# An Antibody Interface on an XRE-Family Antidote Protein

A lone aspartate supplies the only charged side chain in the site considered here, on the XRE-family plasmid maintenance system antidote protein from Geovibrionaceae. The rest of the site comprises a largely hydrophobic helical surface, a loop bearing a proline, and a polar loop of asparagine, threonine and serine.

Target sequence: MFDRSKITRELSHPGEILKDIYIADTPGLTQQKLAYALGVSFRTINQICNKHRGVTPEVAVRLAKYFNTSPELWLNLQMSYDLQKAERTVDVSNIKPMAV

Starting antibody Fv: VH: QVQLTESGPGLVAPSQSLSITCTVSGFSIIFYHLHWVRQPPGKGLEWLVVIWANGNTYYNSALKSRLSISKDNSKSQVFLKMNSLQTDDTAMYYCARQVGQFYWGQGTTLTVSS VL: DIELTQSPATLSVTPGDSVSLSCRASQSVGSALHWYQQKSHESPRLLIKYASYSASGIPSRFSGSGSGTDFTLSINSVETEDFGMYFCQQIYSQPSTFGGGTKLEIK

All structures and binding effects described here are model predictions, and experiments might show something different. Antibody residues carry the prefix H: or L: for the heavy or light chain, target residues have no prefix, and numbering is sequential along each chain. Each round modifies the reference, meaning the best design so far, and its swaps carry forward only if predicted binding improves.

At the outset, H:Phe31 lies against Ile17, Leu73 and Leu77 and forms a backbone hydrogen bond to Tyr22. H:Tyr32 and H:Val99 cover Ile21 and Tyr22, respectively. H:His33 and CDR-H2 meet the stretch from Phe67 to Ser70, while L:Lys49, L:Tyr50 and L:Tyr53 gather around Pro27.

## The helical surface and its flanking loops

In round 1, H:Tyr32Leu/H:Gly100Lys makes predicted binding weaker. In the reference, the tyrosine rests on Ile21 and the glycine backbone hydrogen-bonds to Asp25, but the variant cannot be placed reliably on the target. Although lysine could in principle pair with the aspartate, losing glycine's flexibility or the aromatic ring may cost more.

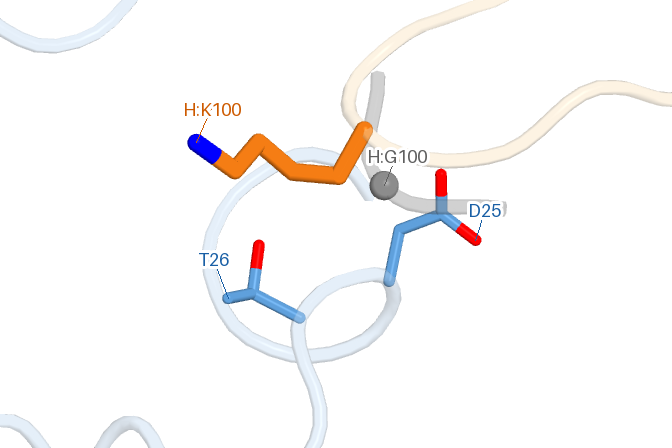
H:Gly100Lys beside Asp25 and Thr26, with the old side chain in gray, the new one in orange and target residues in blue. In every panel, a dashed line is a polar contact in that particular model; some don't hold up in repeat predictions, and the text doesn't count them.

Round 2 introduces H:Ala53Ser/L:Ile91Leu, and computed binding goes up, making this the reference. Serine touches Thr69 as alanine did, and H:Val99 gains contact with Asp25. Neither residue at L:91 engages the target steadily. A small hydroxyl side chain plausibly suits the polar loop, though the effects of the two swaps cannot be separated.

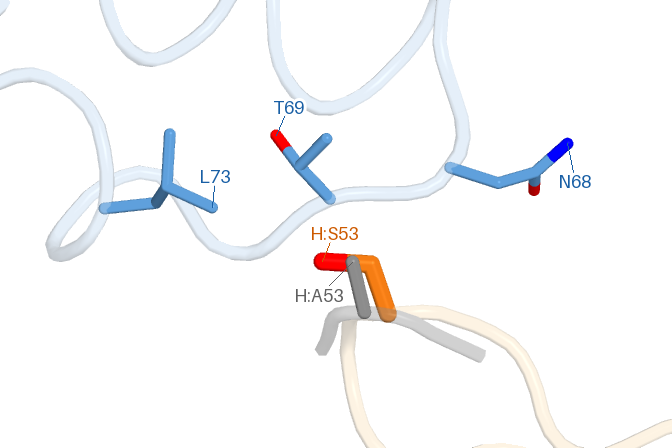
H:Ala53Ser with Asn68, Thr69 and Leu73 of the target.

With H:Ser53Gly/L:Tyr53Phe in round 3, the modelled interaction gets weaker. The swaps remove the side chain touching Thr69 and the hydroxyl of a ring lying on Pro27. Glycine may loosen CDR-H2, but no dependable structure of the complex emerges to show which change matters.

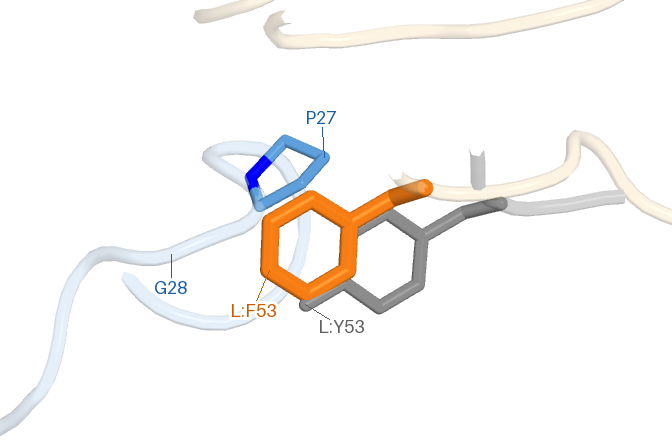
L:Tyr53Phe near Pro27 and Gly28.

The round 4 variant, H:Ile30Leu/H:His33Val, is predicted to bind far worse. H:Ile30 only grazes Leu73, whereas H:His33 hydrogen-bonds to the backbone of Phe67 and leans on Asn68. Valine's side chain cannot form that bond, which makes it the likelier cause, although the variant's placement is uncertain.

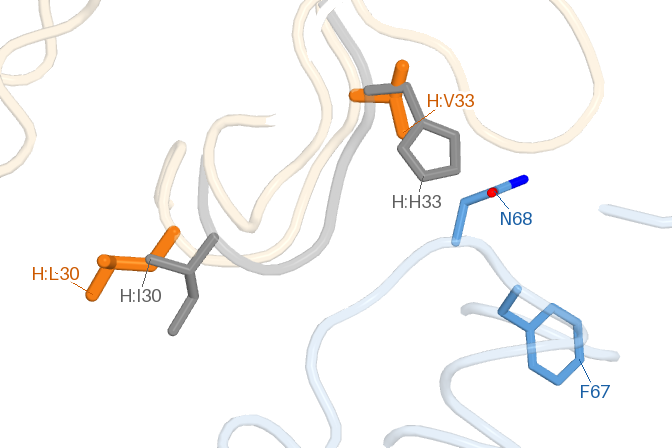
H:Ile30Leu/H:His33Val, superimposed on the earlier design's pose, with Phe67 and Asn68.

Round 5 tests H:Tyr32Trp/H:Val99Glu, and computed binding goes down sharply. The original residues cover Ile21, Tyr22 and Asp25, and the new contacts cannot be assigned with confidence. Glutamate would bring a negative charge close to Asp25, while tryptophan may be too bulky for the space beside Ile21.

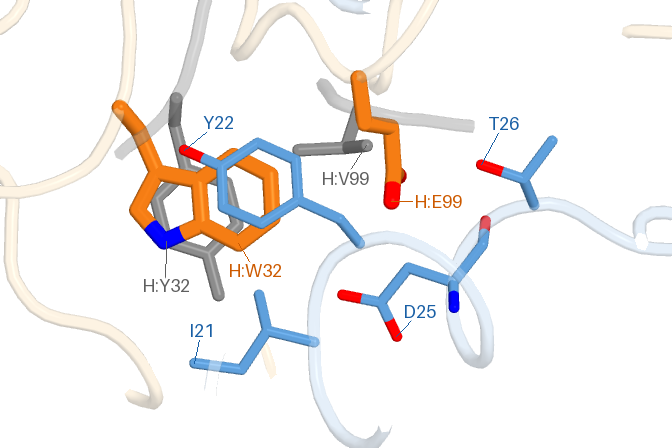
H:Tyr32Trp/H:Val99Glu with Ile21, Tyr22, Asp25 and Thr26.

After the single swap H:Ile29Met in round 6, predicted binding is stronger, and methionine enters the reference. Neither side chain has a lasting contact with the target, so the interface does not explain the gain. An indirect effect on the shape of CDR-H1 is possible.

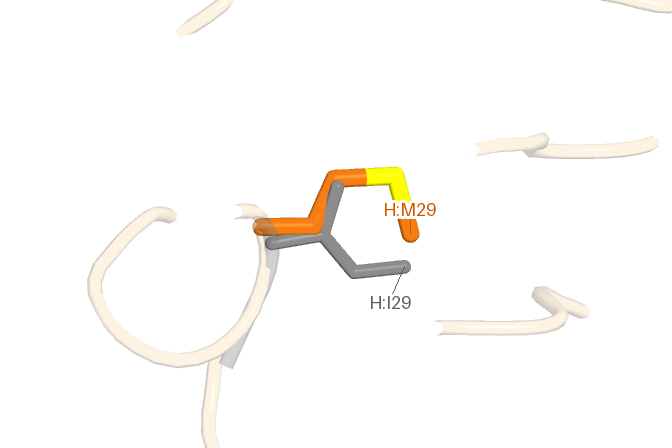
H:Ile29Met, with no target residue near enough to be drawn.

## The light chain at Pro27 and the neighbouring heavy-chain loops

Round 7 combines H:Tyr32Thr/L:Tyr53Leu, and the modelled interaction gets much weaker. The rings that meet Ile21 and Pro27 both give way to smaller side chains, and no reliable binding arrangement is found. Leucine, tryptophan and threonine at H:32 have now each accompanied a decline. This suggests a preference for tyrosine, though a second swap is present every time.

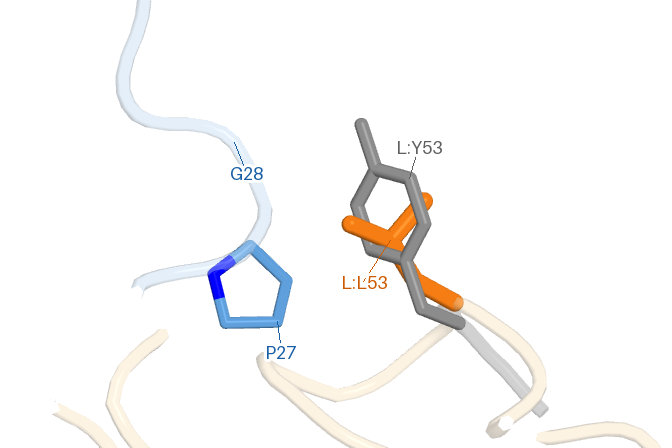
L:Tyr53Leu beside Pro27 and Gly28.

In round 8, H:Ser28Asp/L:Lys49Arg is predicted to bind better and becomes the reference. H:28 has no steady target contact before or after, while the framework arginine lies against Pro27 just as lysine did. Its broad, positively charged guanidinium group may suit a proline so close to Asp25, but no new salt bridge appears, and either swap could be responsible.

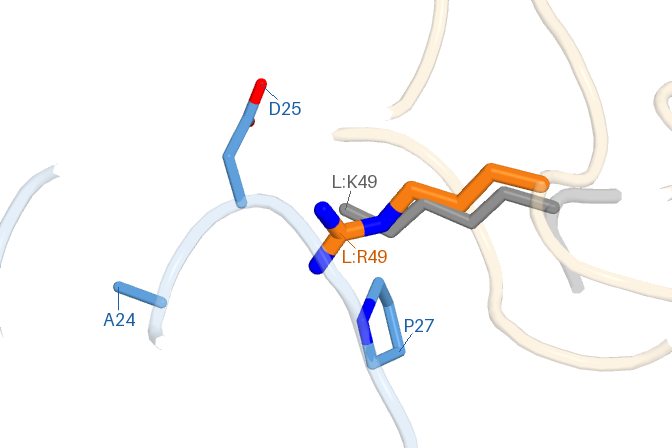
L:Lys49Arg with Ala24, Asp25 and Pro27.

Round 9 brings L:Arg49Leu/L:Tyr53Phe, and computed binding goes down. Both new residues still touch Pro27, the phenylalanine also reaches Gly28, and H:Phe31 adds packing against Tyr22. However, H:Asn54 loses its backbone-to-backbone hydrogen bond with Asn68, and H:Val99 leaves Asp25. Changes on the light chain can apparently disturb how the heavy chain sits.

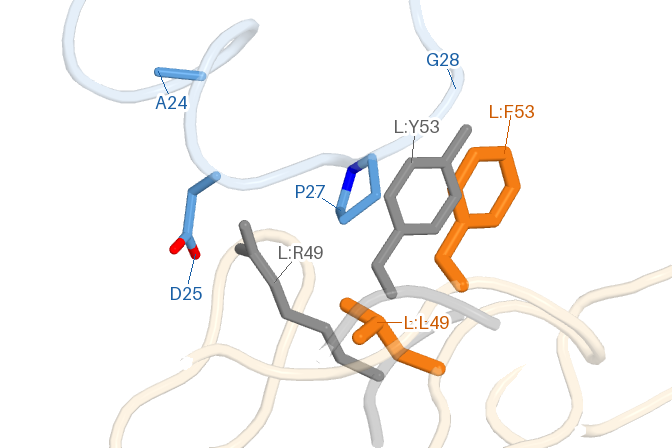
L:Arg49Leu/L:Tyr53Phe with Ala24, Asp25, Pro27 and Gly28.

For H:Val99Leu/L:Arg49Leu in round 10, predicted binding is essentially unchanged, so the reference stands. The longer H:Leu99 reaches Ile21 as well as Tyr22 and Asp25, and L:Leu49 stays on Pro27. H:Phe31 gains packing against Tyr22, and H:Arg97 forms a salt bridge with Asp25. These gains seem to be offset, as H:Gln101 loses its hydrogen bond to Asp25, H:Ile30 leaves Leu73 and L:Tyr50 leaves Thr26.

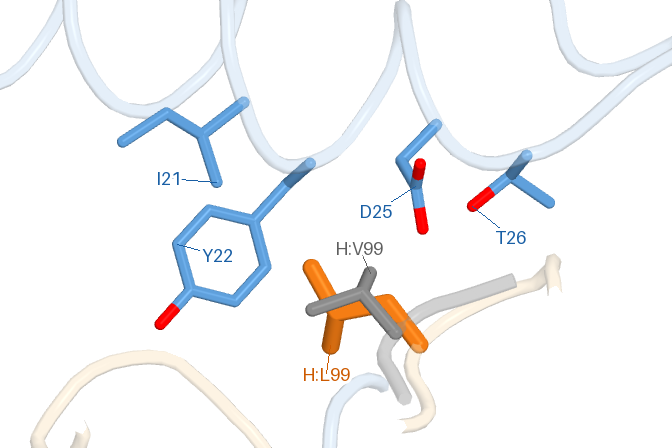
H:Val99Leu among Ile21, Tyr22, Asp25 and Thr26.

Round 11 makes the single swap L:Tyr50Leu, and predicted binding is much weaker. Tyrosine spans Thr26 and Pro27, whereas leucine touches only the proline. The heavy chain also loses the H:Ile30 contact with Leu73, the H:Asn54 backbone bond with Asn68 and the H:Gln101 bond to Asp25. The tyrosine therefore probably helps orient the whole Fv.

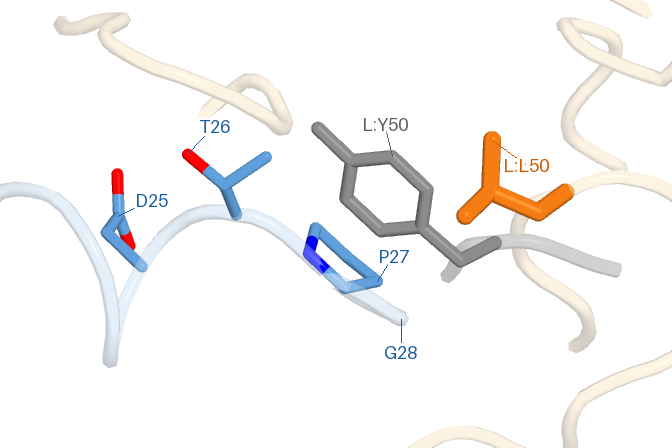
L:Tyr50Leu beside the target segment from Asp25 to Gly28.

## The hydrophobic patch, the polar loop and Pro27

In round 12, H:Phe31Ser/H:Gln101Glu sends computed binding far down. In the reference, H:Phe31 nestles among Ile17, Ile21, Leu73 and Leu77, and H:Gln101 hydrogen-bonds to Asp25. The variant has no trustworthy placement, but serine would leave the hydrophobic patch largely uncovered, and glutamate would set one carboxylate against another.

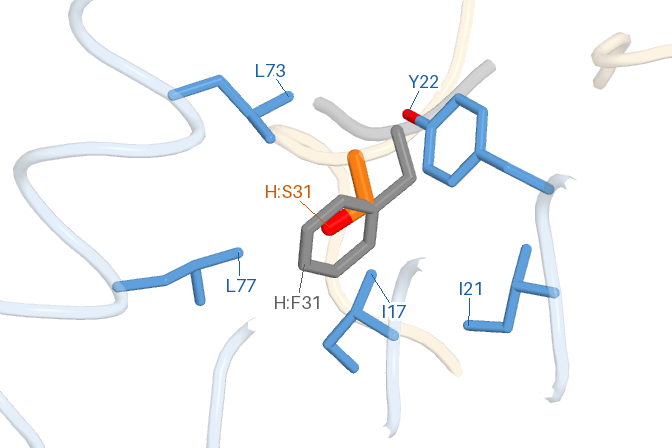
H:Phe31Ser with Ile17, Ile21, Tyr22, Leu73 and Leu77.

Round 13 isolates L:Arg49Leu, which is predicted to bind far worse. Leucine keeps the Pro27 contact, yet H:Ile30 parts from Leu73, H:Val99 parts from Asp25, and the backbone bond between H:Asn54 and Asn68 disappears. Because rounds 9 and 10 start from the same reference, their milder outcomes suggest that L:Tyr53Phe partly compensates for this swap and H:Val99Leu does so more fully.

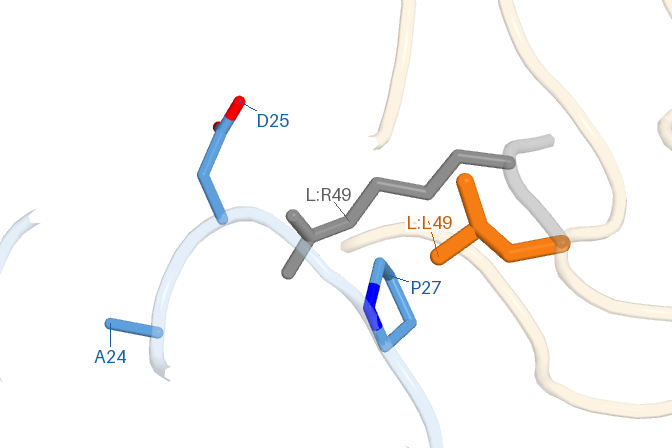
L:Arg49Leu near Ala24, Asp25 and Pro27.

With H:Phe31Tyr/H:Trp52His/H:Asn54Gln in round 14, the modelled interaction gets far weaker. The swaps add a hydroxyl at the hydrophobic patch, shrink the ring resting on Asn68, and lengthen a residue that fits along Asn68, Thr69 and Ser70 and hydrogen-bonds to that loop's backbone. Any of these could be disruptive, and the complex is too uncertain to distinguish them.

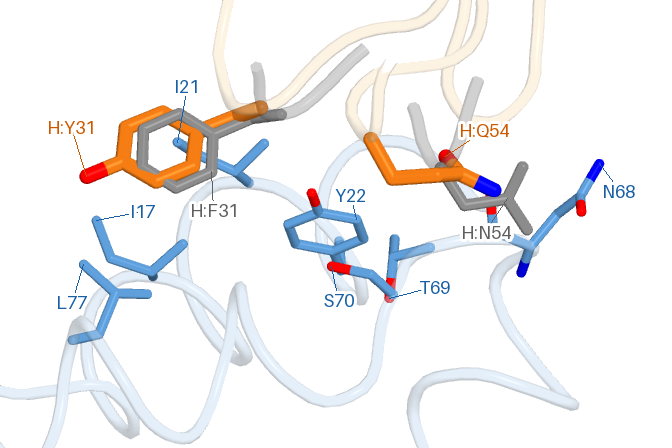
H:Phe31Tyr/H:Asn54Gln with Ile17, Ile21, Tyr22, Leu77 and the Asn68 to Ser70 loop.

Round 15 pairs H:Trp52Ser/L:Tyr50Leu, and computed binding drops steeply. Aromatic cover is removed both from Asn68 and from Thr26 and Pro27, leaving no well-defined binding mode. Since L:Tyr50Leu alone causes a large decline, this round says little about the tryptophan itself.

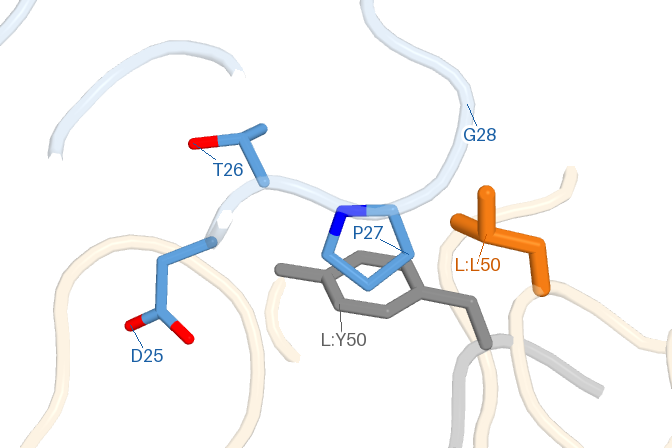
L:Tyr50Leu with Asp25, Thr26, Pro27 and Gly28.

## CDR-H3 and positions behind the contact surface

The round 16 design, H:Leu34Phe/L:Gln94Pro, is predicted to bind better and takes over as the reference. Neither position touches the target consistently before or after. H:Ile30 even loses Leu73, and H:Asn54 gives up a hydrogen bond to Asn68 while keeping the one between their backbones. The contacts thus leave the gain unexplained, though phenylalanine might improve internal packing and proline might stiffen CDR-L3.

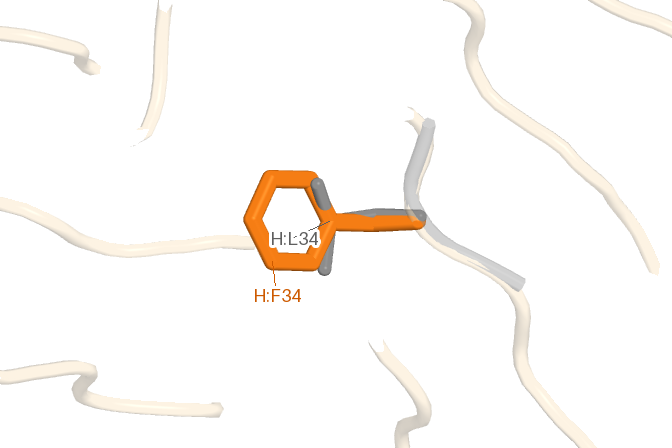
H:Leu34Phe, with no target residue close enough to show.

Round 17 applies H:Val99Leu/H:Phe102Val/L:Arg49Leu, and the modelled interaction gets stronger, so all three are kept. H:Leu99 retains Tyr22 and trades Asp25 for Ile21, a more natural partner for a hydrocarbon side chain. H:Gln101 now rests against Asp25, with a backbone hydrogen bond replacing its earlier one. L:Leu49 stays on Pro27, and H:102 has no steady target contact in either form. The two leucine swaps are neutral together in round 10, so the difference may come from H:Val102 reshaping CDR-H3, from the round 16 swaps, or from both.

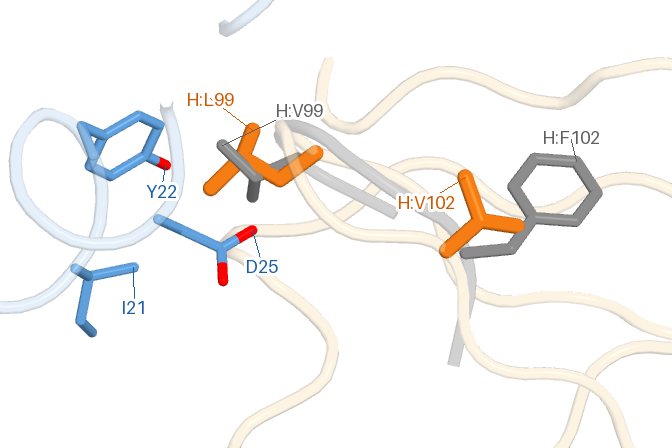
H:Val99Leu/H:Phe102Val with Ile21, Tyr22 and Asp25.

## The interface as a whole

The round 17 design is the best overall, with far stronger predicted binding than the starting Fv. It carries H:Ser28Asp/H:Ile29Met/H:Leu34Phe/H:Ala53Ser/H:Val99Leu/H:Phe102Val and L:Lys49Leu/L:Ile91Leu/L:Gln94Pro.

Final sequence: VH: QVQLTESGPGLVAPSQSLSITCTVSGFDMIFYHFHWVRQPPGKGLEWLVVIWSNGNTYYNSALKSRLSISKDNSKSQVFLKMNSLQTDDTAMYYCARQLGQVYWGQGTTLTVSS VL: DIELTQSPATLSVTPGDSVSLSCRASQSVGSALHWYQQKSHESPRLLILYASYSASGIPSRFSGSGSGTDFTLSINSVETEDFGMYFCQQLYSPPSTFGGGTKLEIK

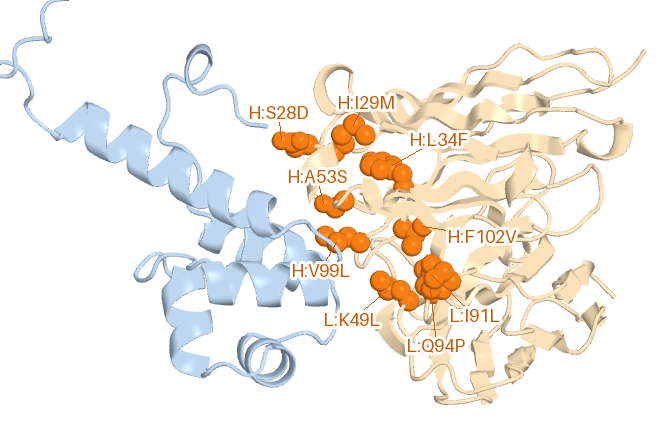
The final complex, with the target in pale blue, the antibody in pale orange and side chains that differ from the start as orange spheres.

On the helical surface, the predictions favor hydrophobic cover: phenylalanine at H:31, tyrosine at H:32 and an aliphatic residue at H:99. Asp25 is met by backbone hydrogen bonds from H:Gly100 and H:Gln101. Along Phe67 to Ser70, the favored arrangement has H:His33 and H:Asn54 bonding to the target backbone, with tryptophan at H:52 and serine at H:53. Most of these preferences are inferred from combined swaps.

Around Pro27, the predictions most clearly favor tyrosine over leucine at L:50, and more tentatively a ring at L:53. Arginine suits L:49, where leucine avoids a net penalty only in designs that also carry H:Leu99. Positions outside the contact surface deserve attention too, as H:Met29 shows. The changes to avoid, on this computed evidence, are placing acidic side chains beside Asp25, replacing contacting rings with smaller groups, and disturbing the backbone bond between H:Asn54 and Asn68.